User: How does a small helical protein hold a surface that sets acidic side chains right beside a greasy patch? Charge wants a partner, while the oily part wants to be covered and kept dry. The target is the FAD assembly factor SdhE from Hyphomicrobiales, and my binder is a 93-residue minibinder.
Target sequence: MNSQDVRLKRAYYRACHRGTKEMDWMLGRFAGAALETMNHDDLTTFEELIALPEPLIDAMLKGAAHADGSMADMIARIRRHHGMDTPTA
Starting binder: HHYPSEVAKKMEIRLDLINAVLEMADEGLMDEDLMKEFLEWIKESAEEMKEEVEETEDEEDKEILKEKYEEWKNKAEIFEEKVIEFVEKKKNQ

In silico complex, binder last:
Amino acid sequence: MNSQDVRLKRAYYRACHRGTKEMDWMLGRFAGAALETMNHDDLTTFEELIALPEPLIDAMLKGAAHADGSMADMIARIRRHHGMDTPTA
Amino acid sequence: HHYPSEVAKKMEIRLDLINAVLEMADEGLMDEDLMKEFLEWIKESAEEMKEEVEETEDEEDKEILKEKYEEWKNKAEIFEEKVIEFVEKKKNQ
Repeated sequence: MNSQDVRLKRAYYRACHRGTKEMDWMLGRFAGAALETMNHDDLTTFEELIALPEPLIDAMLKGAAHADGSMADMIARIRRHHGMDTPTA
Repeated sequence: HHYPSEVAKKMEIRLDLINAVLEMADEGLMDEDLMKEFLEWIKESAEEMKEEVEETEDEEDKEILKEKYEEWKNKAEIFEEKVIEFVEKKKNQ
């Protein structure tokens, strides 16, 4: 197994084991769908996200704190994956 | 081989993120326990950045990382001052 494969497996494991069931589900479900298609910059951004204190992750997902740059894009992708942006009437 | 562009990207992401932490502090979204959690994250990140700078051999790449590390330390100092102000306000109430 090459170092990239190890990196992806580690990122998936960390996404699934953040410490709360809600966060594990949010990040783990997204990671399962998206990790293998991430480019290098996306993977770097995702790895930084899953290393953050959970209150910051939660605040960004709820819109109480505002990320910039690639982190803002990543948060938007995660929110879209879970349908958080656009409930239909 | 080394991946200095990846390390620089990670530092840049963290620099953007500490701005979000500073915003949370300014908007009154933190209690003392949350401030302690962010202080620990800030301290751990500083140690990682220092280590990345020291481990980088290429002088041009090292200078790029040093600049980001210095910027991190400046933003960390701002957050630490906000924590001190928060604690002082609670003592004076």

Model: The binder divides the work. Along its helix 1, E6, K9, K10, I13 and R14 face a target stretch that includes H40, D41, T44, E47 and E48, with the target's R7 close to E6. Further along, L17, V21 and M24 meet target residues such as L52, L56, A59 and M60. Helix 2 adds L34, E37, F38 and W41 against the target's L52, P53, P55 and L56. Structures and binding effects alike are computational predictions here, not measurements.

User: Take E6L with K10E, both on helix 1. Would ordering that candidate be expected to give me a better binder than I have now?

Model: No, a far worse binder is predicted, so the baseline stays. In the baseline, binder E6 forms a salt bridge with target R7 and a hydrogen bond to H40, while K10 lies against E48. The model finds no reliable docked arrangement for the candidate, so its new contacts can't be read. A likely reason is charge: L6 can't pair with R7, and E10 would bring an acid towards E48.

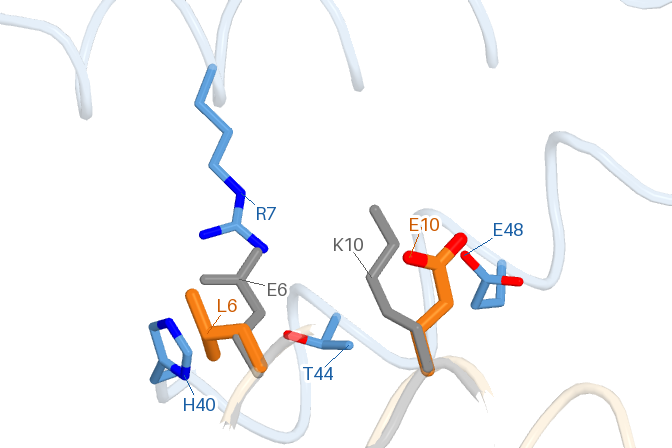
E6L and K10E (orange) over the old side chains (gray), laid onto the earlier design's pose, with target R7, H40, T44 and E48 in blue. Dashes in these pictures mark polar contacts in a single prediction; the discussion ignores those that don't recur across predictions.

User: Next, I13M on helix 1 with F38W on helix 2. Is this variant predicted to be a stronger or weaker binder than the baseline?

Model: Much weaker, by prediction, and the baseline is kept. Binder I13 sits against target T44, T45 and E48, and F38 covers P53 and L56. Both replacements are still hydrophobic, yet the docked pose is lost. Changed size and shape at two packed positions may be the trouble, though the pair can't say which matters more.

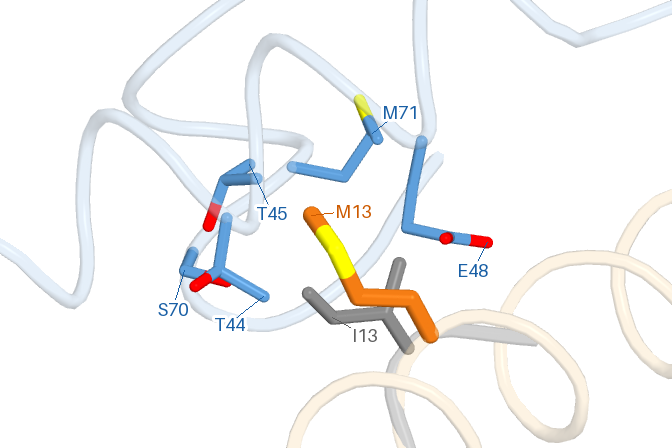
I13M laid onto the earlier design's pose, with target T44, T45, E48, S70 and M71.

User: What are E6D and I13E, both on helix 1, likely to do to binding?

Model: Diminish it severely, the predictions say; the baseline doesn't change. D6 keeps the negative charge that E6 offers to target R7, but on a shorter side chain. E13 swaps an oily residue for an acid where I13 lies against E48. Again no trustworthy pose emerges. Repulsion between E13 and E48 is a plausible cause, but E6D is not tested separately.

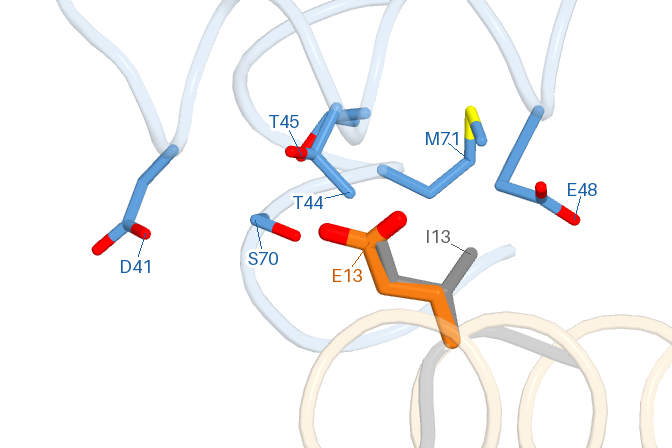
I13E laid onto the earlier design's pose, with target D41, T44, T45, E48, S70 and M71.

User: Does R14Q on helix 1, combined with F38P on helix 2, confer improved recognition of the target?

Model: No, predicted recognition is far worse, and the baseline holds. Binder R14 makes a salt bridge with target E48, which a neutral glutamine can't replace. F38 contributes a broad aromatic face over P53 and L56; proline is smaller and tends to disrupt helices. Either loss could help explain why the model no longer places the binder with confidence.

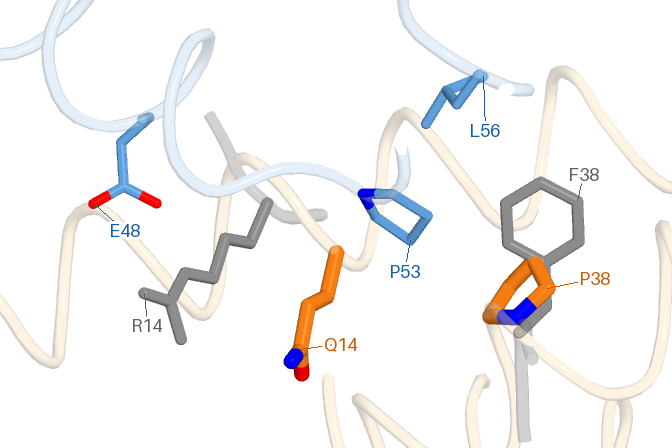
F38P and R14Q laid onto the earlier design's pose, with target E48, P53 and L56.

User: Consider K10R on helix 1 and V53I on helix 2. Would ordering this candidate be predicted to give me a better binder?

Model: Yes, a better binder is predicted, and both mutations go into the baseline. R10 still lies against target E48, though it now comes near the like-charged R7. V53 has no lasting target contact, and neither does I53. Some contacts even disappear: E6 with H40, V21 with L56, and M24 with A65. The contact changes therefore don't explain the gain, and the credit can't be divided between the two mutations.

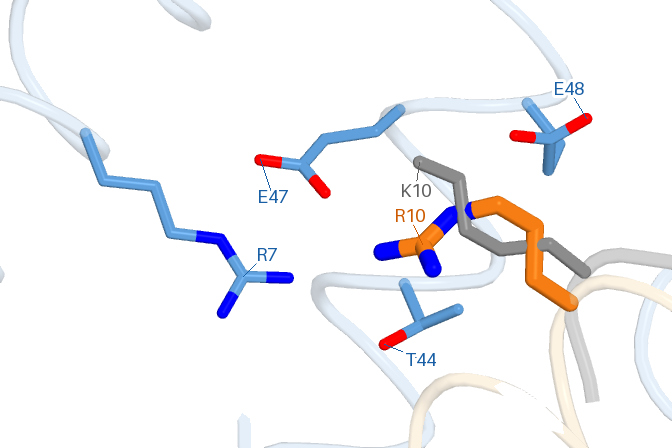
K10R, with target R7, T44, E47 and E48.

User: From that new baseline, E6D and K9E change two charged positions on helix 1. Is the variant modelled as stronger or weaker?

Model: Weaker, by prediction, so neither mutation is carried forward. E6 gives up its salt bridge with target R7, and D6 forms a hydrogen bond to H40 instead. K9 lies against D41 and T44; E9 stays there but puts an acid beside an acid. R10 gains a salt bridge with E47, which evidently isn't enough. The E9–D41 repulsion is a reasonable suspect.

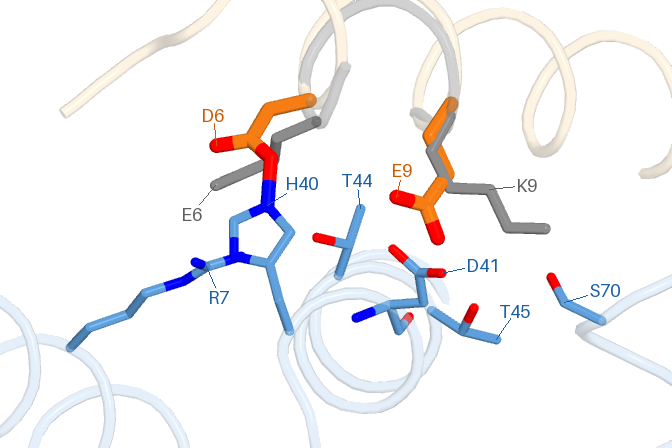
K9E and E6D, with target R7, H40, D41, T44, T45 and S70.

User: What's R10Y on helix 1, with L29I in the loop between helices 1 and 2, likely to do to binding?

Model: Likely diminish it greatly, according to the model; the baseline is unchanged. R10 rests against target E48, and tyrosine removes its positive charge. L29 only grazes A64, so its direct role looks small. With no dependable pose, the new contacts stay unknown, but losing a positive charge near acidic residues may contribute.

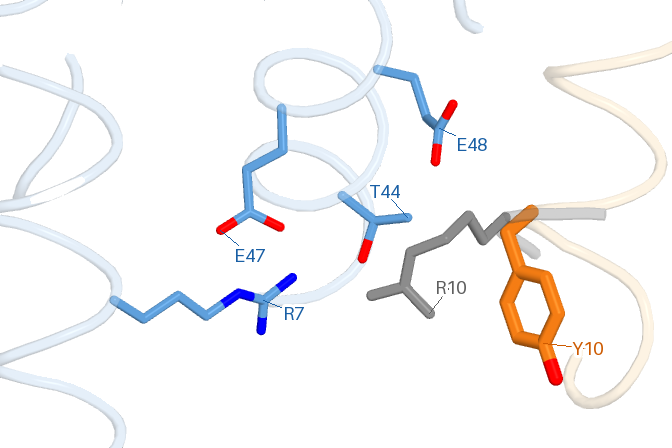
R10Y, with target R7, T44, E47 and E48.

User: Does R14A on helix 1 with L34M on helix 2 confer improved recognition?

Model: No, recognition is predicted to worsen a great deal, and the baseline remains. A14 is too small and uncharged to replace R14's salt bridge with target E48. L34 sits on P55, where methionine is also hydrophobic but more flexible. The binding pose is lost again, and the missing charge pair is the simpler explanation, though not an isolated one.

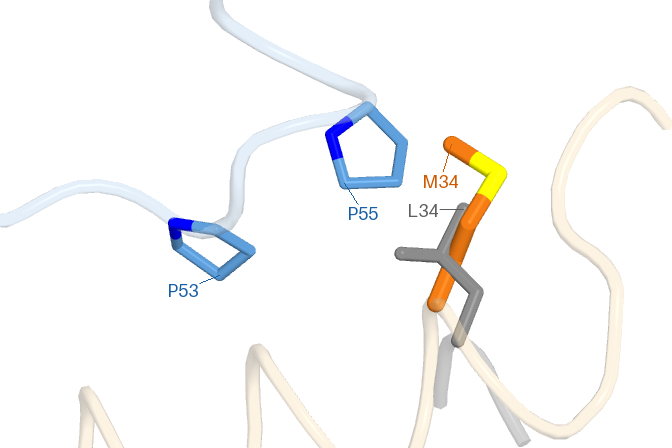
L34M laid onto the earlier design's pose, with target P53 and P55.

User: Would ordering E6K on helix 1 with E37N on helix 2 be predicted to improve on what I have?

Model: No, an equivalent binder is predicted, so the baseline isn't replaced. K6 loses E6's salt bridge with target R7 and has no stable contact of its own. N37 still lies on P53, as E37 does. Meanwhile R10 gains a salt bridge with E47, which may offset the loss at position 6.

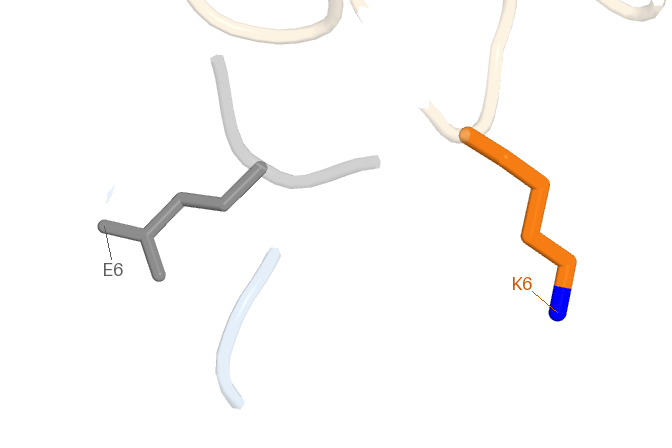
E6K, with the old binder laid onto the new pose and no target residue close enough to be drawn.

User: Now I13A and D16Y, both on helix 1. Is this variant a stronger or weaker binder by prediction?

Model: Weaker, the model says, and the baseline stands. A13 keeps contact with target E48 but loses T44 and T45. Y16 goes the other way, reaching G69 and M71 as well as D68. L17 also picks up contact with E48. The extra contacts don't rescue the candidate, perhaps because alanine is too small to fill isoleucine's place.

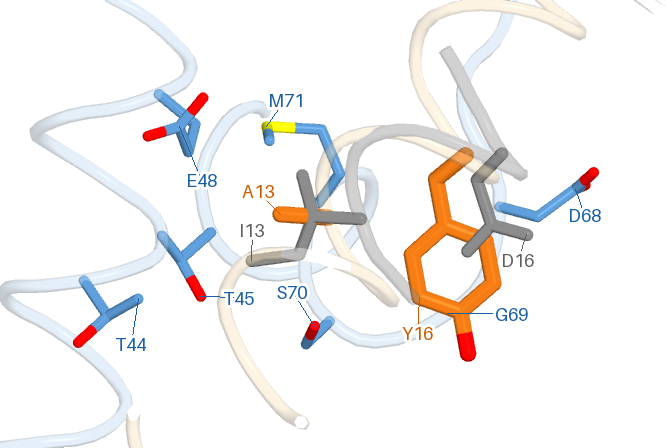
D16Y and I13A, with target T44, T45, E48, D68, G69, S70 and M71.

User: What are L29V in the loop and F38H on helix 2 likely to do to binding?

Model: Likely diminish it, and by a large predicted margin; the baseline stays. V29 loses L29's faint touch on target A64. H38 keeps P53 but gives up L56. Histidine is smaller and more polar than phenylalanine, so it probably suits this greasy spot less well.

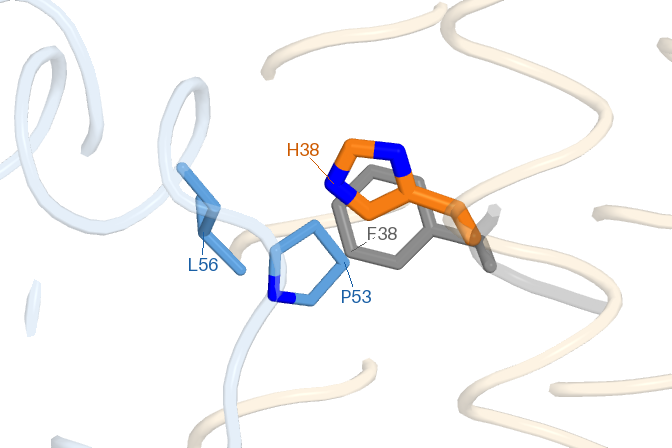
F38H, with target P53 and L56.

User: Does D16G on helix 1 with E67K on helix 3 confer improved recognition?

Model: Yes, recognition is predicted to improve, and both mutations join the baseline. D16 lies against target D68, while G16 hardly reaches it. Position 67 has no steady target contact before or after. Elsewhere, E6 regains its hydrogen bond to H40 and E23 meets A65. Taking an acid away from D68 may help; D16Y does so too, but it was tried alongside I13A. E67K could also share the credit.

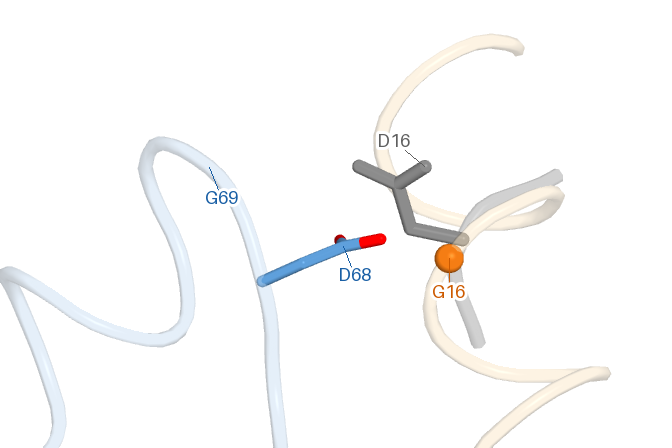
D16G, with target D68 and G69.

User: Would ordering V7S on helix 1 with S45T on helix 2 be expected to give me a better binder than this baseline?

Model: Yes, a better binder is predicted, and the pair is carried forward. Neither position has a steady target contact in either version. The changes appear nearby: K9 forms a salt bridge with target D41 and R10 forms one with E47, while K9's hydrogen bond to S70 and I13's contact with T44 go. How the two mutations might cause this isn't clear from the contacts.

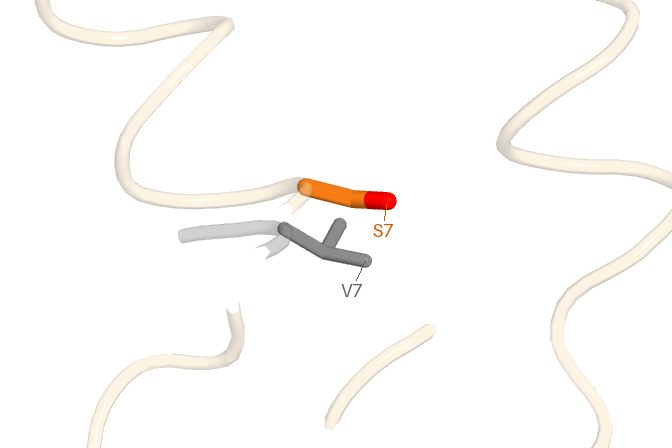
V7S, with no target residue close enough to be drawn.

User: R10Y again, now with E37L on helix 2. Is it predicted to be stronger or weaker than the baseline?

Model: Weaker, by prediction, so the baseline is retained. Y10 still packs against target T44 and E48, but R10's salt bridges with E47 and E48 are gone. L37 keeps P53 and loses P55. E23 gains a hydrogen bond to the backbone of H66, without making up the difference. The lost charge pairs are the likeliest reason.

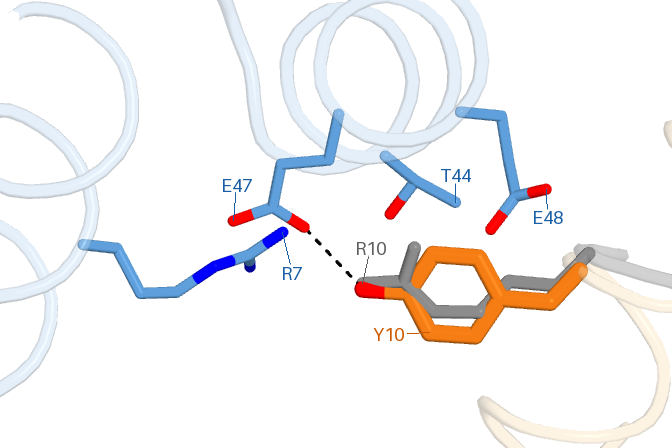
R10Y, with target R7, T44, E47 and E48.

User: What's the helix 1 pair E23R and M24W likely to do to binding?

Model: Likely diminish it, the predictions suggest, and the baseline doesn't move. R23 gains a hydrogen bond to the backbone of target H66, which E23 only grazes. W24 keeps A59 and adds L56 but loses A65, and E6 no longer packs on H40. Tryptophan's bulk may fit poorly here, though R23 could be at fault too.

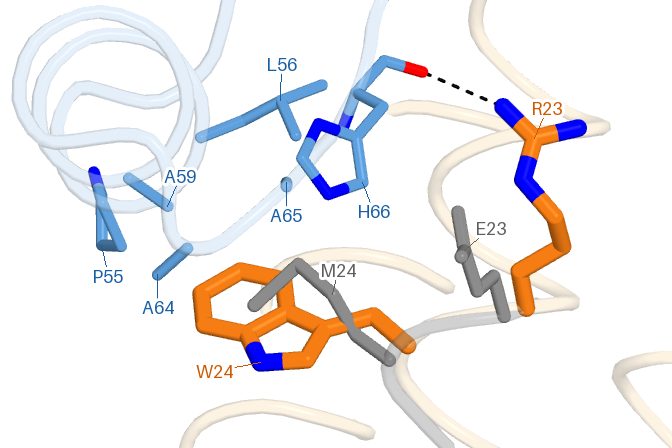
M24W and E23R, with target P55, L56, A59, A64, A65 and H66.

User: Finally, does L34V with F38R, both on helix 2, confer improved recognition?

Model: No, predicted recognition is far worse, and the baseline is final. V34 loses L34's contact with target P55. R38 stays near L56 but leaves P53. E6 shifts from H40 to T44. A smaller residue and a charged one probably cover this oily patch less well.

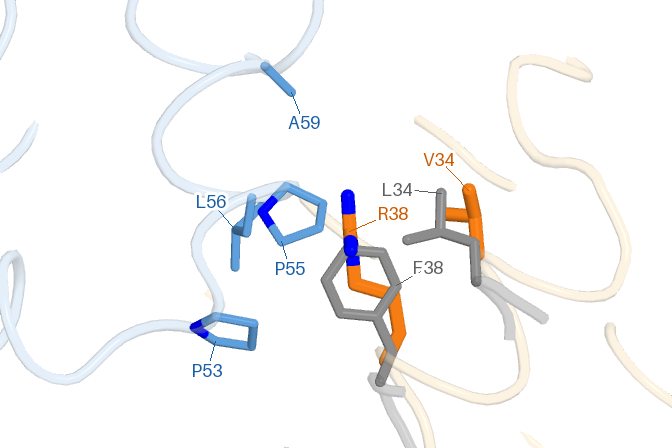
F38R and L34V, with target P53, P55, L56 and A59.

User: Which design does that leave, and what does this target want from a binder?

Model: The overall best carries K10R, V53I, D16G, E67K, V7S and S45T, and is predicted to be far better than the start.
Final binder: HHYPSESAKRMEIRLGLINAVLEMADEGLMDEDLMKEFLEWIKETAEEMKEEIEETEDEEDKEILKKKYEEWKNKAEIFEEKVIEFVEKKKNQ

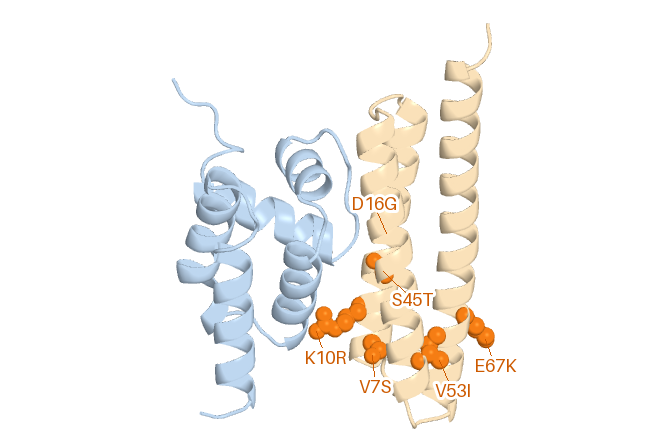
The whole final complex, target pale blue and binder pale orange, with side chains that differ from the start as orange spheres.

Model: Every mutation was tried in a pair, so these lessons are what the predictions favor, not isolated effects. Facing the target's D41, E47 and E48, they favor positive charge at binder positions 9, 10 and 14; acidic, neutral or aromatic replacements there all appear in losing pairs. Position 6 is less strict: glutamate pairs with R7, yet lysine appears in an equivalent candidate.

At 13, keep isoleucine; methionine, alanine and glutamate all come with losses. At 16, glycine fares well and tyrosine doesn't, each with a partner mutation. On helix 2, keep leucine at 34 and phenylalanine at 38 over P53, P55 and L56: every pair that alters either is far worse. Position 37 seems to tolerate asparagine, while leucine sits in a weaker pair. M24 is also better left alone than made tryptophan, with E23R as a possible confounder. L17, V21 and W41 cover the greasy patch too, but no mutation tests them.

Avoid acids facing the target's acids, and polar or poorly fitting side chains over its oily surface. Don't judge by contact gains alone, either: some losing candidates gain contacts, and some helpful pairs include positions that never touch the target.